Our target is a bacterial antibiotic biosynthesis monooxygenase, with this sequence: MDIYHVWCNLKPGVDDTEFADSAHAYLQHLCEEGSLANYRLTRRKLGLGHPNLPEWNILLEFEDMTQMDQAFSSVASRADPVESFHYAVNSKVQDVFFALYRDFPDAFRERGEERF

Our starting binder is a nanobody of 123 residues: EVKLVESGGGLVQPGGSLRLSCAASGGSGHILQSGWYRQTPGKQRDLVADILALGFINYGDSVKGRFTISRDNTKNTVYLQMNSLKPEDTAVYYCARLILYYDSEYDYSEQYWGQGTQVTVSS

Computed backbone of the complex, before any changes:
Amino acid sequence: MDIYHVWCNLKPGVDDTEFADSAHAYLQHLCEEGSLANYRLTRRKLGLGHPNLPEWNILLEFEDMTQMDQAFSSVASRADPVESFHYAVNSKVQDVFFALYRDFPDAFRERGEERF
Amino acid sequence: EVKLVESGGGLVQPGGSLRLSCAASGGSGHILQSGWYRQTPGKQRDLVADILALGFINYGDSVKGRFTISRDNTKNTVYLQMNSLKPEDTAVYYCARLILYYDSEYDYSEQYWGQGTQVTVSS
Repeated sequence: MDIYHVWCNLKPGVDDTEFADSAHAYLQHLCEEGSLANYRLTRRKLGLGHPNLPEWNILLEFEDMTQMDQAFSSVASRADPVESFHYAVNSKVQDVFFALYRDFPDAFRERGEERF
Repeated sequence: EVKLVESGGGLVQPGGSLRLSCAASGGSGHILQSGWYRQTPGKQRDLVADILALGFINYGDSVKGRFTISRDNTKNTVYLQMNSLKPEDTAVYYCARLILYYDSEYDYSEQYWGQGTQVTVSS
């Protein structure tokens, strides 16, 4: 699978449960339209971790790059209901960055030829 | 090959507004990030604003509430609306795109930059 990680903090004054409700509604909609396989909404536990990491980590699991591209296209269309869901989440967050990961080993990896 | 062309820079008085445009042409691939950066002589490029592939937007602290990034995918163009401009906003503004290329054998990403457009806010 291809795993798109989003890290973010909430804007000052944003309610954590309201944010979580908005995030679940958005990501569940992407799952229902078939553009996202699964997701996890996670929050830093006990303040443990590298001090530069934001409080929230959202894991977006895609079957492959084709599914990920479908999700990007859906959001990029700016059509409702996706636009309304996207705005409900994006308006609440700050300090956002991403990384793309893949399950390892994968079909392209031969033993003795390690590439990352 | 992706090419990025900025426009909309110029000279403006403090408190004024400008709208920057970044038109992209050529290439294929999946856009992971589109953004605006700025640079003053002798310093590194600083993030002004970006849009991630799933629509998340990030602003630099000094421009929050004054600048707005947007995109029009039908025109393959990213915009920066700059309001309440200050002399400290004087810089060369660059647009950038991070693009993912993938196929059955390997994946890679590449950062593309425009040539830059000068924004000058004179007191």

Let's look at the site, numbering each chain sequentially rather than by an antibody scheme. The target's helices supply M65, D69, F72, H86 and N90, its strands supply Y4, V6, F97, F98 and R102, and its loops add V93 and V96. So we have plenty of hydrophobic surface, with polar and charged groups mixed in. The nanobody meets it with all three binding loops, CDR1, CDR2 and CDR3, and a little of its framework.

At each step we make one swap in the binder and compare the variant with the best design so far. All the structures and binding effects here come from computation, not from measurement.

## Step 1: D103L

Here's what D103L does to this binder: it lowers the predicted affinity. The binder's D103, in CDR3, has no steady partner on the target, and the leucine variant can't be placed with confidence. Perhaps a large greasy side chain suits this part of the loop poorly, but the contacts don't explain the result.

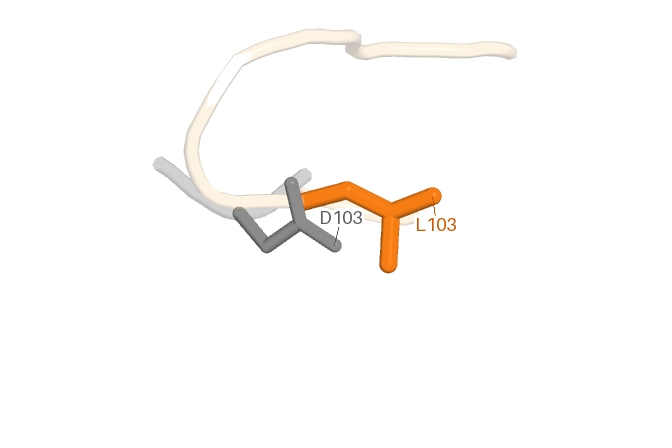
D103L is laid onto the earlier design's pose, with the old side chain gray and the new one orange; target residues, otherwise blue, are too distant to appear. Dashes in these pictures mark polar contacts in a single prediction; the text follows the consensus of the predictions, so the two can differ.

## Step 2: D103K

The D103K variant, modelled in complex with the target, is seemingly a weaker binder. Lysine reverses the charge and lengthens the side chain, and no reliable pose emerges. Again there's no lost contact to blame, and we keep the aspartate.

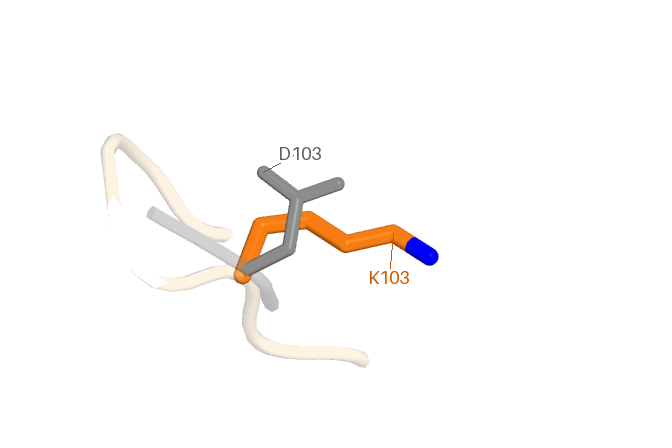
Here is D103K, with no target residue near enough to draw.

## Step 3: H30K

Swapping in H30K is predicted to make the nanobody a stronger binder. In CDR1, histidine rests against the target's D69 and hydrogen bonds to it. Lysine stays against D69 and forms a salt bridge, which plausibly helps. Elsewhere, the binder's Y102 gains a hydrogen bond to D69, while its L54 loses a backbone hydrogen bond to the target's Y26. We carry K30 forward.

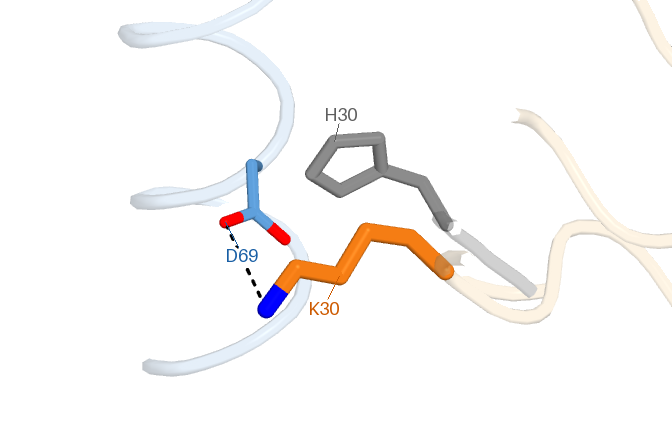
H30K appears beside the target's D69.

## Step 4: N58Y

N58Y, applied to this binder, yields much looser predicted binding. The CDR2 asparagine lies against the target's V96 and hydrogen bonds to the backbone of D95 and V96. With tyrosine, the binding arrangement is uncertain. A short amide is well suited to pairing with backbone, and a bulky ring probably can't reproduce that geometry.

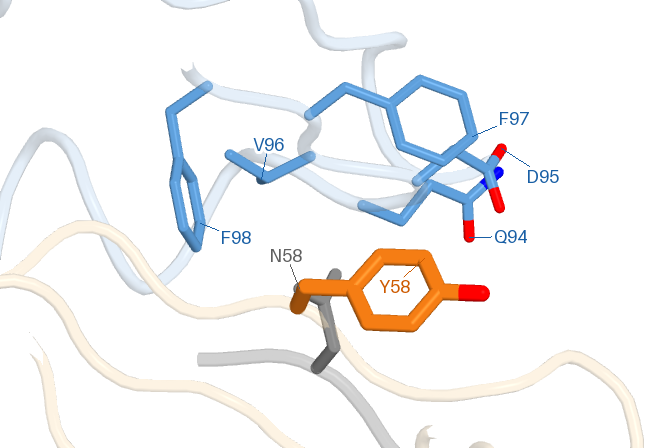
We see N58Y alongside the target's residues Q94 through F98.

## Step 5: Y102L

The binder bearing Y102L falls far below the best design so far in predicted binding. This CDR3 tyrosine lies across the target's M65, T66 and D69, and hydrogen bonds to D69. We have no dependable structure for the variant, but leucine lacks both the broad ring and the hydroxyl, and either loss could matter.

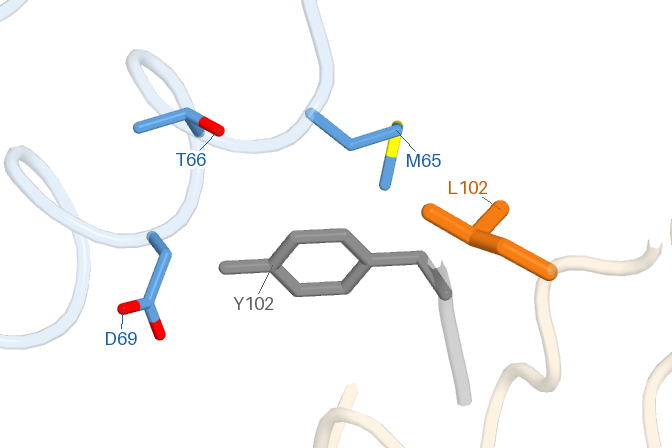
Y102L is shown with the target's M65, T66 and D69.

## Step 6: L52D

Here's what L52D does: it sharply lowers the computed affinity. Leucine in CDR2 nestles against the target's F97 and F98, whereas the aspartate variant finds no convincing fit. The likely problem is the cost of taking a charged group out of water and setting it against nonpolar rings.

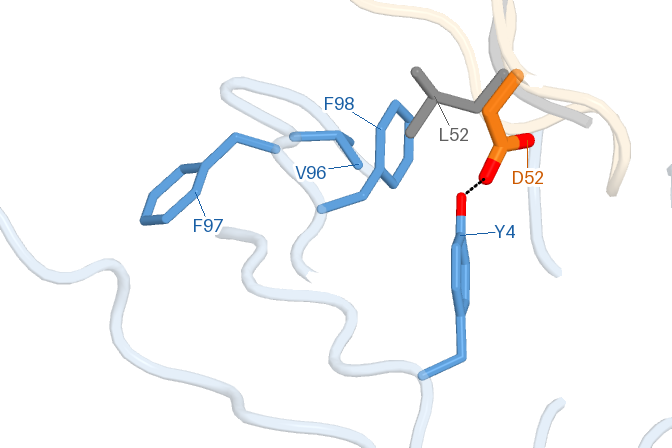
L52D is drawn with the target's Y4, V96, F97 and F98.

## Step 7: G55L

Modelled with the target, the G55L variant looks like a far weaker binder. The backbone of this CDR2 glycine hydrogen bonds to the target's H86 and N90. Having no side chain may be what lets it come so close. Leucine would presumably crowd that approach or distort the loop, though its pose is too uncertain to tell.

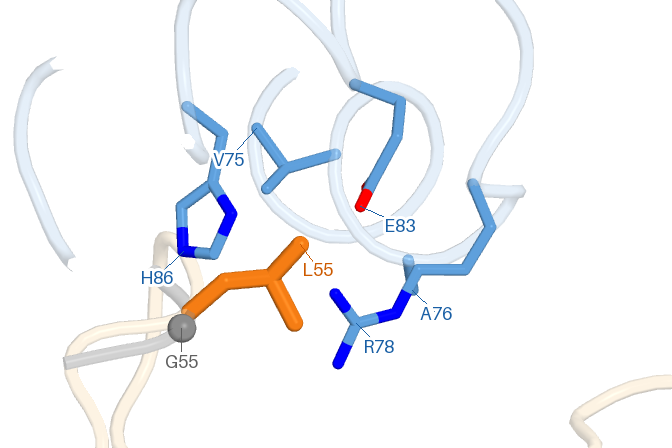
Around G55L we see the target's V75, A76, R78, E83 and H86.

## Step 8: E105V

Swapping in E105V is expected to leave us with a weaker binder. Glutamate at this CDR3 position only grazes the target's F108, and valine does the same. The swap removes a charge and adds a branch near the backbone, but the contacts offer no explanation for the decline.

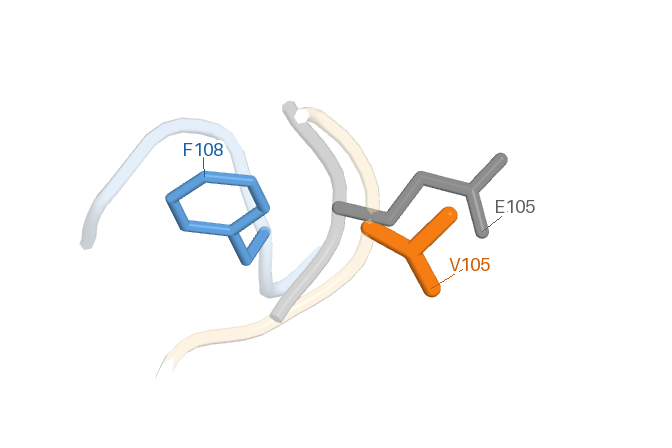
E105V appears with the target's F108.

## Step 9: A53F

Applied to this binder, A53F yields a looser predicted complex. Alanine's methyl group, in CDR2, sits against the target's F72. You might imagine two aromatic rings pairing up, but the variant has no well-defined placement. The space probably suits a small side chain better.

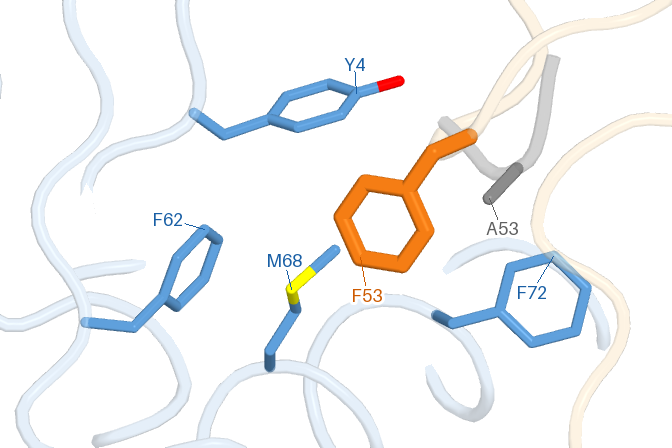
A53F is shown among the target's Y4, F62, M68 and F72.

## Step 10: L98I

The binder bearing L98I is predicted to underperform the best design so far. Its original L98, in CDR3, contacts the target's F98, and we can't say reliably where isoleucine goes. These side chains are isomers, so the result suggests that shape matters here, down to where the chain branches.

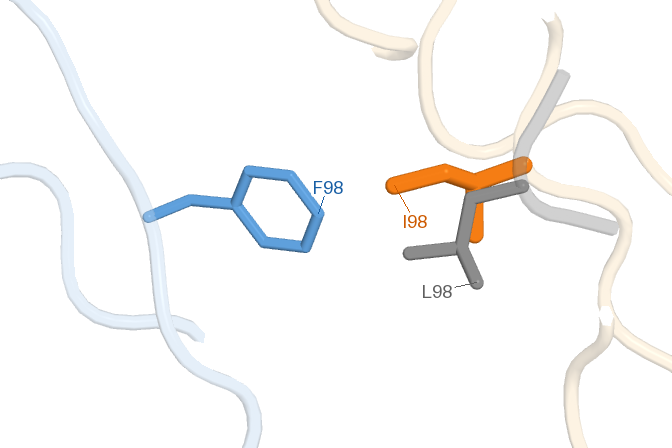
The binder's L98I swap is drawn next to the target's F98.

## Step 11: Q33D

Here's what Q33D does to the nanobody: it reduces the modelled affinity. Glutamine in CDR1 leans on the target's F98, while the aspartate variant gives no trustworthy pose. Aspartate is shorter and charged, and either property could make it a poorer neighbour for that ring.

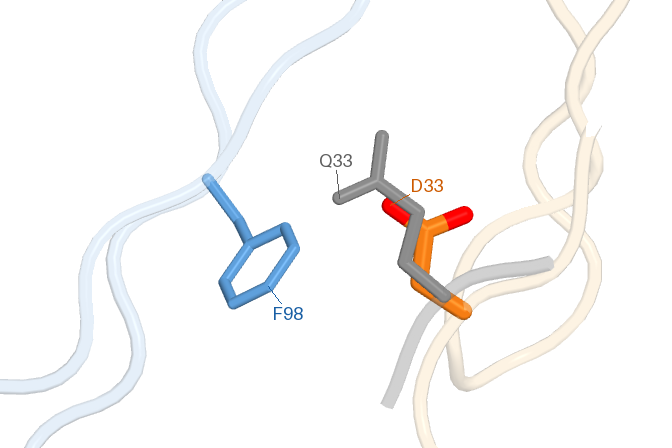
Here is Q33D, together with the target's F98.

## Step 12: F56M

The F56M variant, modelled in the complex, seems to bind about as well as before. Phenylalanine in CDR2 touches the target's V6, V89, V93 and V96, and methionine touches V6, N90 and V96. Meanwhile the binder's L54 gains a backbone hydrogen bond to the target's N90 and loses contact with A71. A flexible hydrophobic chain apparently substitutes for the ring, but with no clear gain, F56 stays.

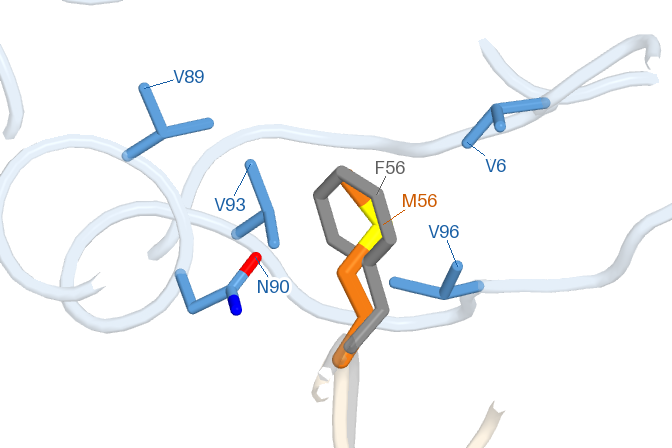
F56M appears with the target's V6, V89, N90, V93 and V96.

## Step 13: Q33R

Swapping in Q33R is predicted to leave the binder far weaker. Again we replace the glutamine that rests on the target's F98, and again the resulting pose is uncertain. Both charges have now fared poorly, which suggests a preference for a neutral side chain. Arginine's bulk may add to the penalty.

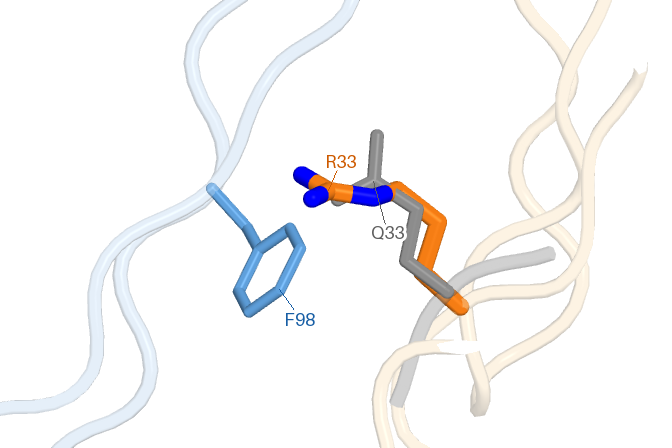
Q33R is pictured beside the target's F98.

## Step 14: K30I

K30I, applied to this binder, yields much tighter predicted binding. Isoleucine gives up lysine's salt bridge to the target's D69, but still touches that residue and also reaches F72. Hydrophobic packing, it seems, is worth more here than the charge pair.

Other contacts shift too, and may contribute. The binder's L52 picks up the target's V96, and its L54 gains a backbone hydrogen bond to N90 while leaving A71. Its L32 loses the target's F72, and its G55 loses the backbone hydrogen bond to H86. We carry I30 forward.

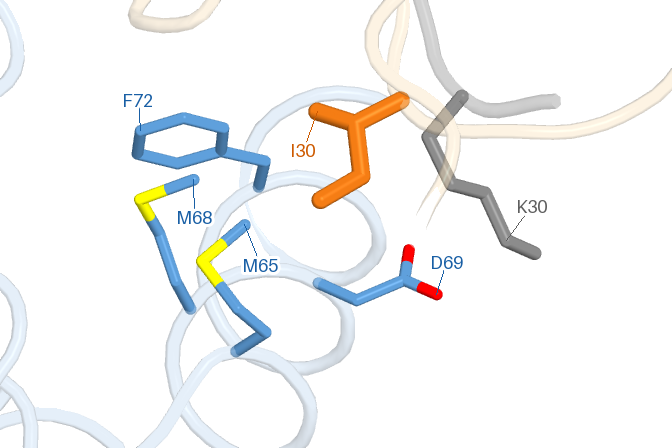
K30I is shown with the target's M65, M68, D69 and F72.

## Step 15: L100D

The binder bearing L100D trails the best design so far by a wide margin in the predictions. This CDR3 leucine rests on the target's M65, a natural pairing of nonpolar side chains. The variant can't be positioned reliably, but aspartate would probably sacrifice that packing and put a charge against a greasy surface.

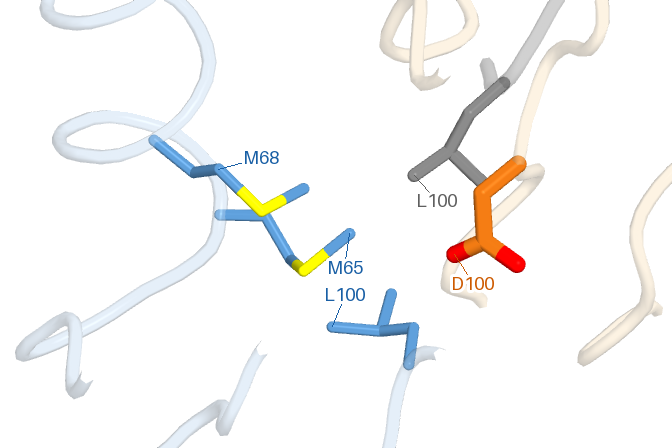
The binder's L100D swap appears with the target's M65, M68 and its own L100.

## Step 16: D103S

Here's what D103S does to this binder: it raises the predicted affinity. Aspartate has no lasting target contact, and serine only brushes the target's F108, so contacts explain little. Leucine and lysine both did worse here, albeit in an earlier design, so the loop may prefer something small, polar and uncharged. We carry S103 forward.

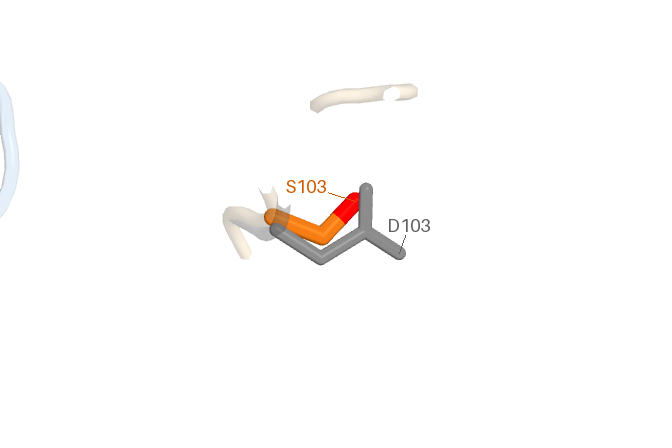
D103S is shown with no target residue close enough to include.

## Step 17: L52F

Modelled against the target, the L52F variant appears to be a weaker binder. Phenylalanine meets the same target residues as leucine, V96, F97 and F98, and the binder's framework residue N73 adds packing against the target's A76. Those contacts don't account for the drop. Possibly the larger, stiffer ring fits less comfortably, and we keep leucine.

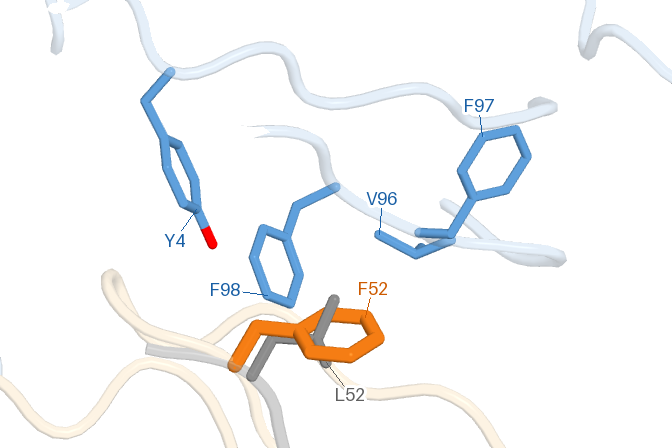
We see L52F with the target's Y4, V96, F97 and F98.

## Step 18: L100I

Swapping in L100I is expected to leave an about equally good binder. Isoleucine preserves leucine's contact with the target's M65, so either hydrophobic shape seems acceptable. Elsewhere, the binder's D107 comes near the target's D2, a like charge, with no evident net cost. The binder keeps L100.

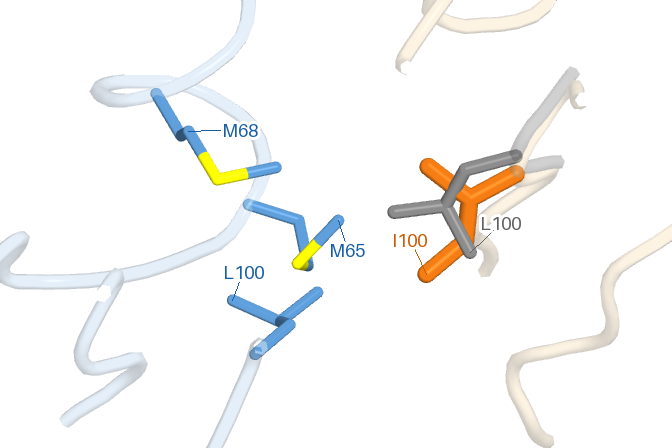
The binder's L100I swap is drawn with target residues M65, M68 and L100.

## Step 19: F56L

F56L, applied to this binder, yields predicted binding on a par with the best design so far. Leucine retains phenylalanine's contacts with the target's V6, N90 and V96, and lets go of V93. As with methionine, hydrophobic character seems to count for more than an aromatic ring. F56 remains.

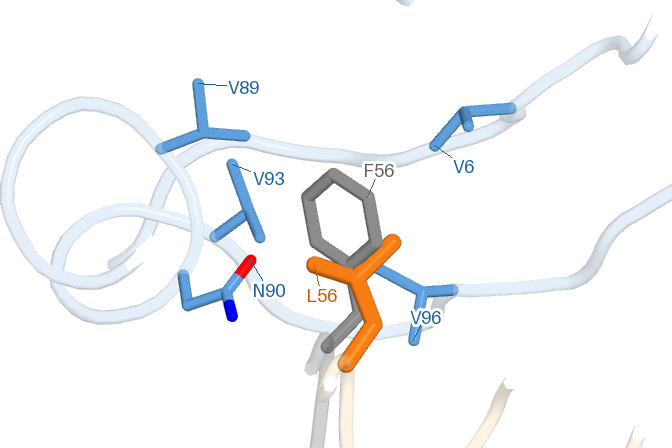
F56L is pictured among the target's V6, V89, N90, V93 and V96.

## What this target wants

The best design overall is the one from step 16, carrying H30I and D103S relative to the start: EVKLVESGGGLVQPGGSLRLSCAASGGSGIILQSGWYRQTPGKQRDLVADILALGFINYGDSVKGRFTISRDNTKNTVYLQMNSLKPEDTAVYYCARLILYYSSEYDYSEQYWGQGTQVTVSS

It is predicted to bind far better than the starting nanobody, with moderate confidence in the modelled interface.

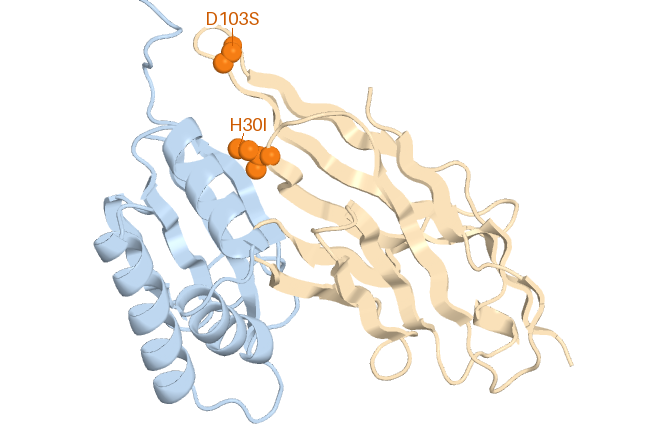
The whole final complex shows the target in pale blue and the binder in pale orange, with orange spheres for side chains that differ from the start.

So what do the predictions favor? First, hydrophobic side chains of suitable shape. At binder position 30, isoleucine, reaching the target's F72, beats lysine, which beats histidine. Leucine is preferred at binder positions 52 and 98, against the target's F98, and alanine at 53, against F72. There's more freedom at binder position 56, where phenylalanine, methionine and leucine all serve near the target's V6 and V96, and at 100, where leucine or isoleucine covers M65.

Second, they favor keeping the binder's hydrogen-bonding residues: G55 by the target's N90, N58 along the backbone of V96, and Y102 against D69. At the fringe of the interface, the binder does best with serine at 103, and better with glutamate than valine at 105, for reasons the contacts leave open.

Finally, the predictions argue against aspartate at binder positions 52 and 100, either charge in place of the neutral Q33, and extra bulk at 52, 53, 55 and 58. They favor a binder that covers this target's nonpolar patches closely and leaves its own backbone room to approach.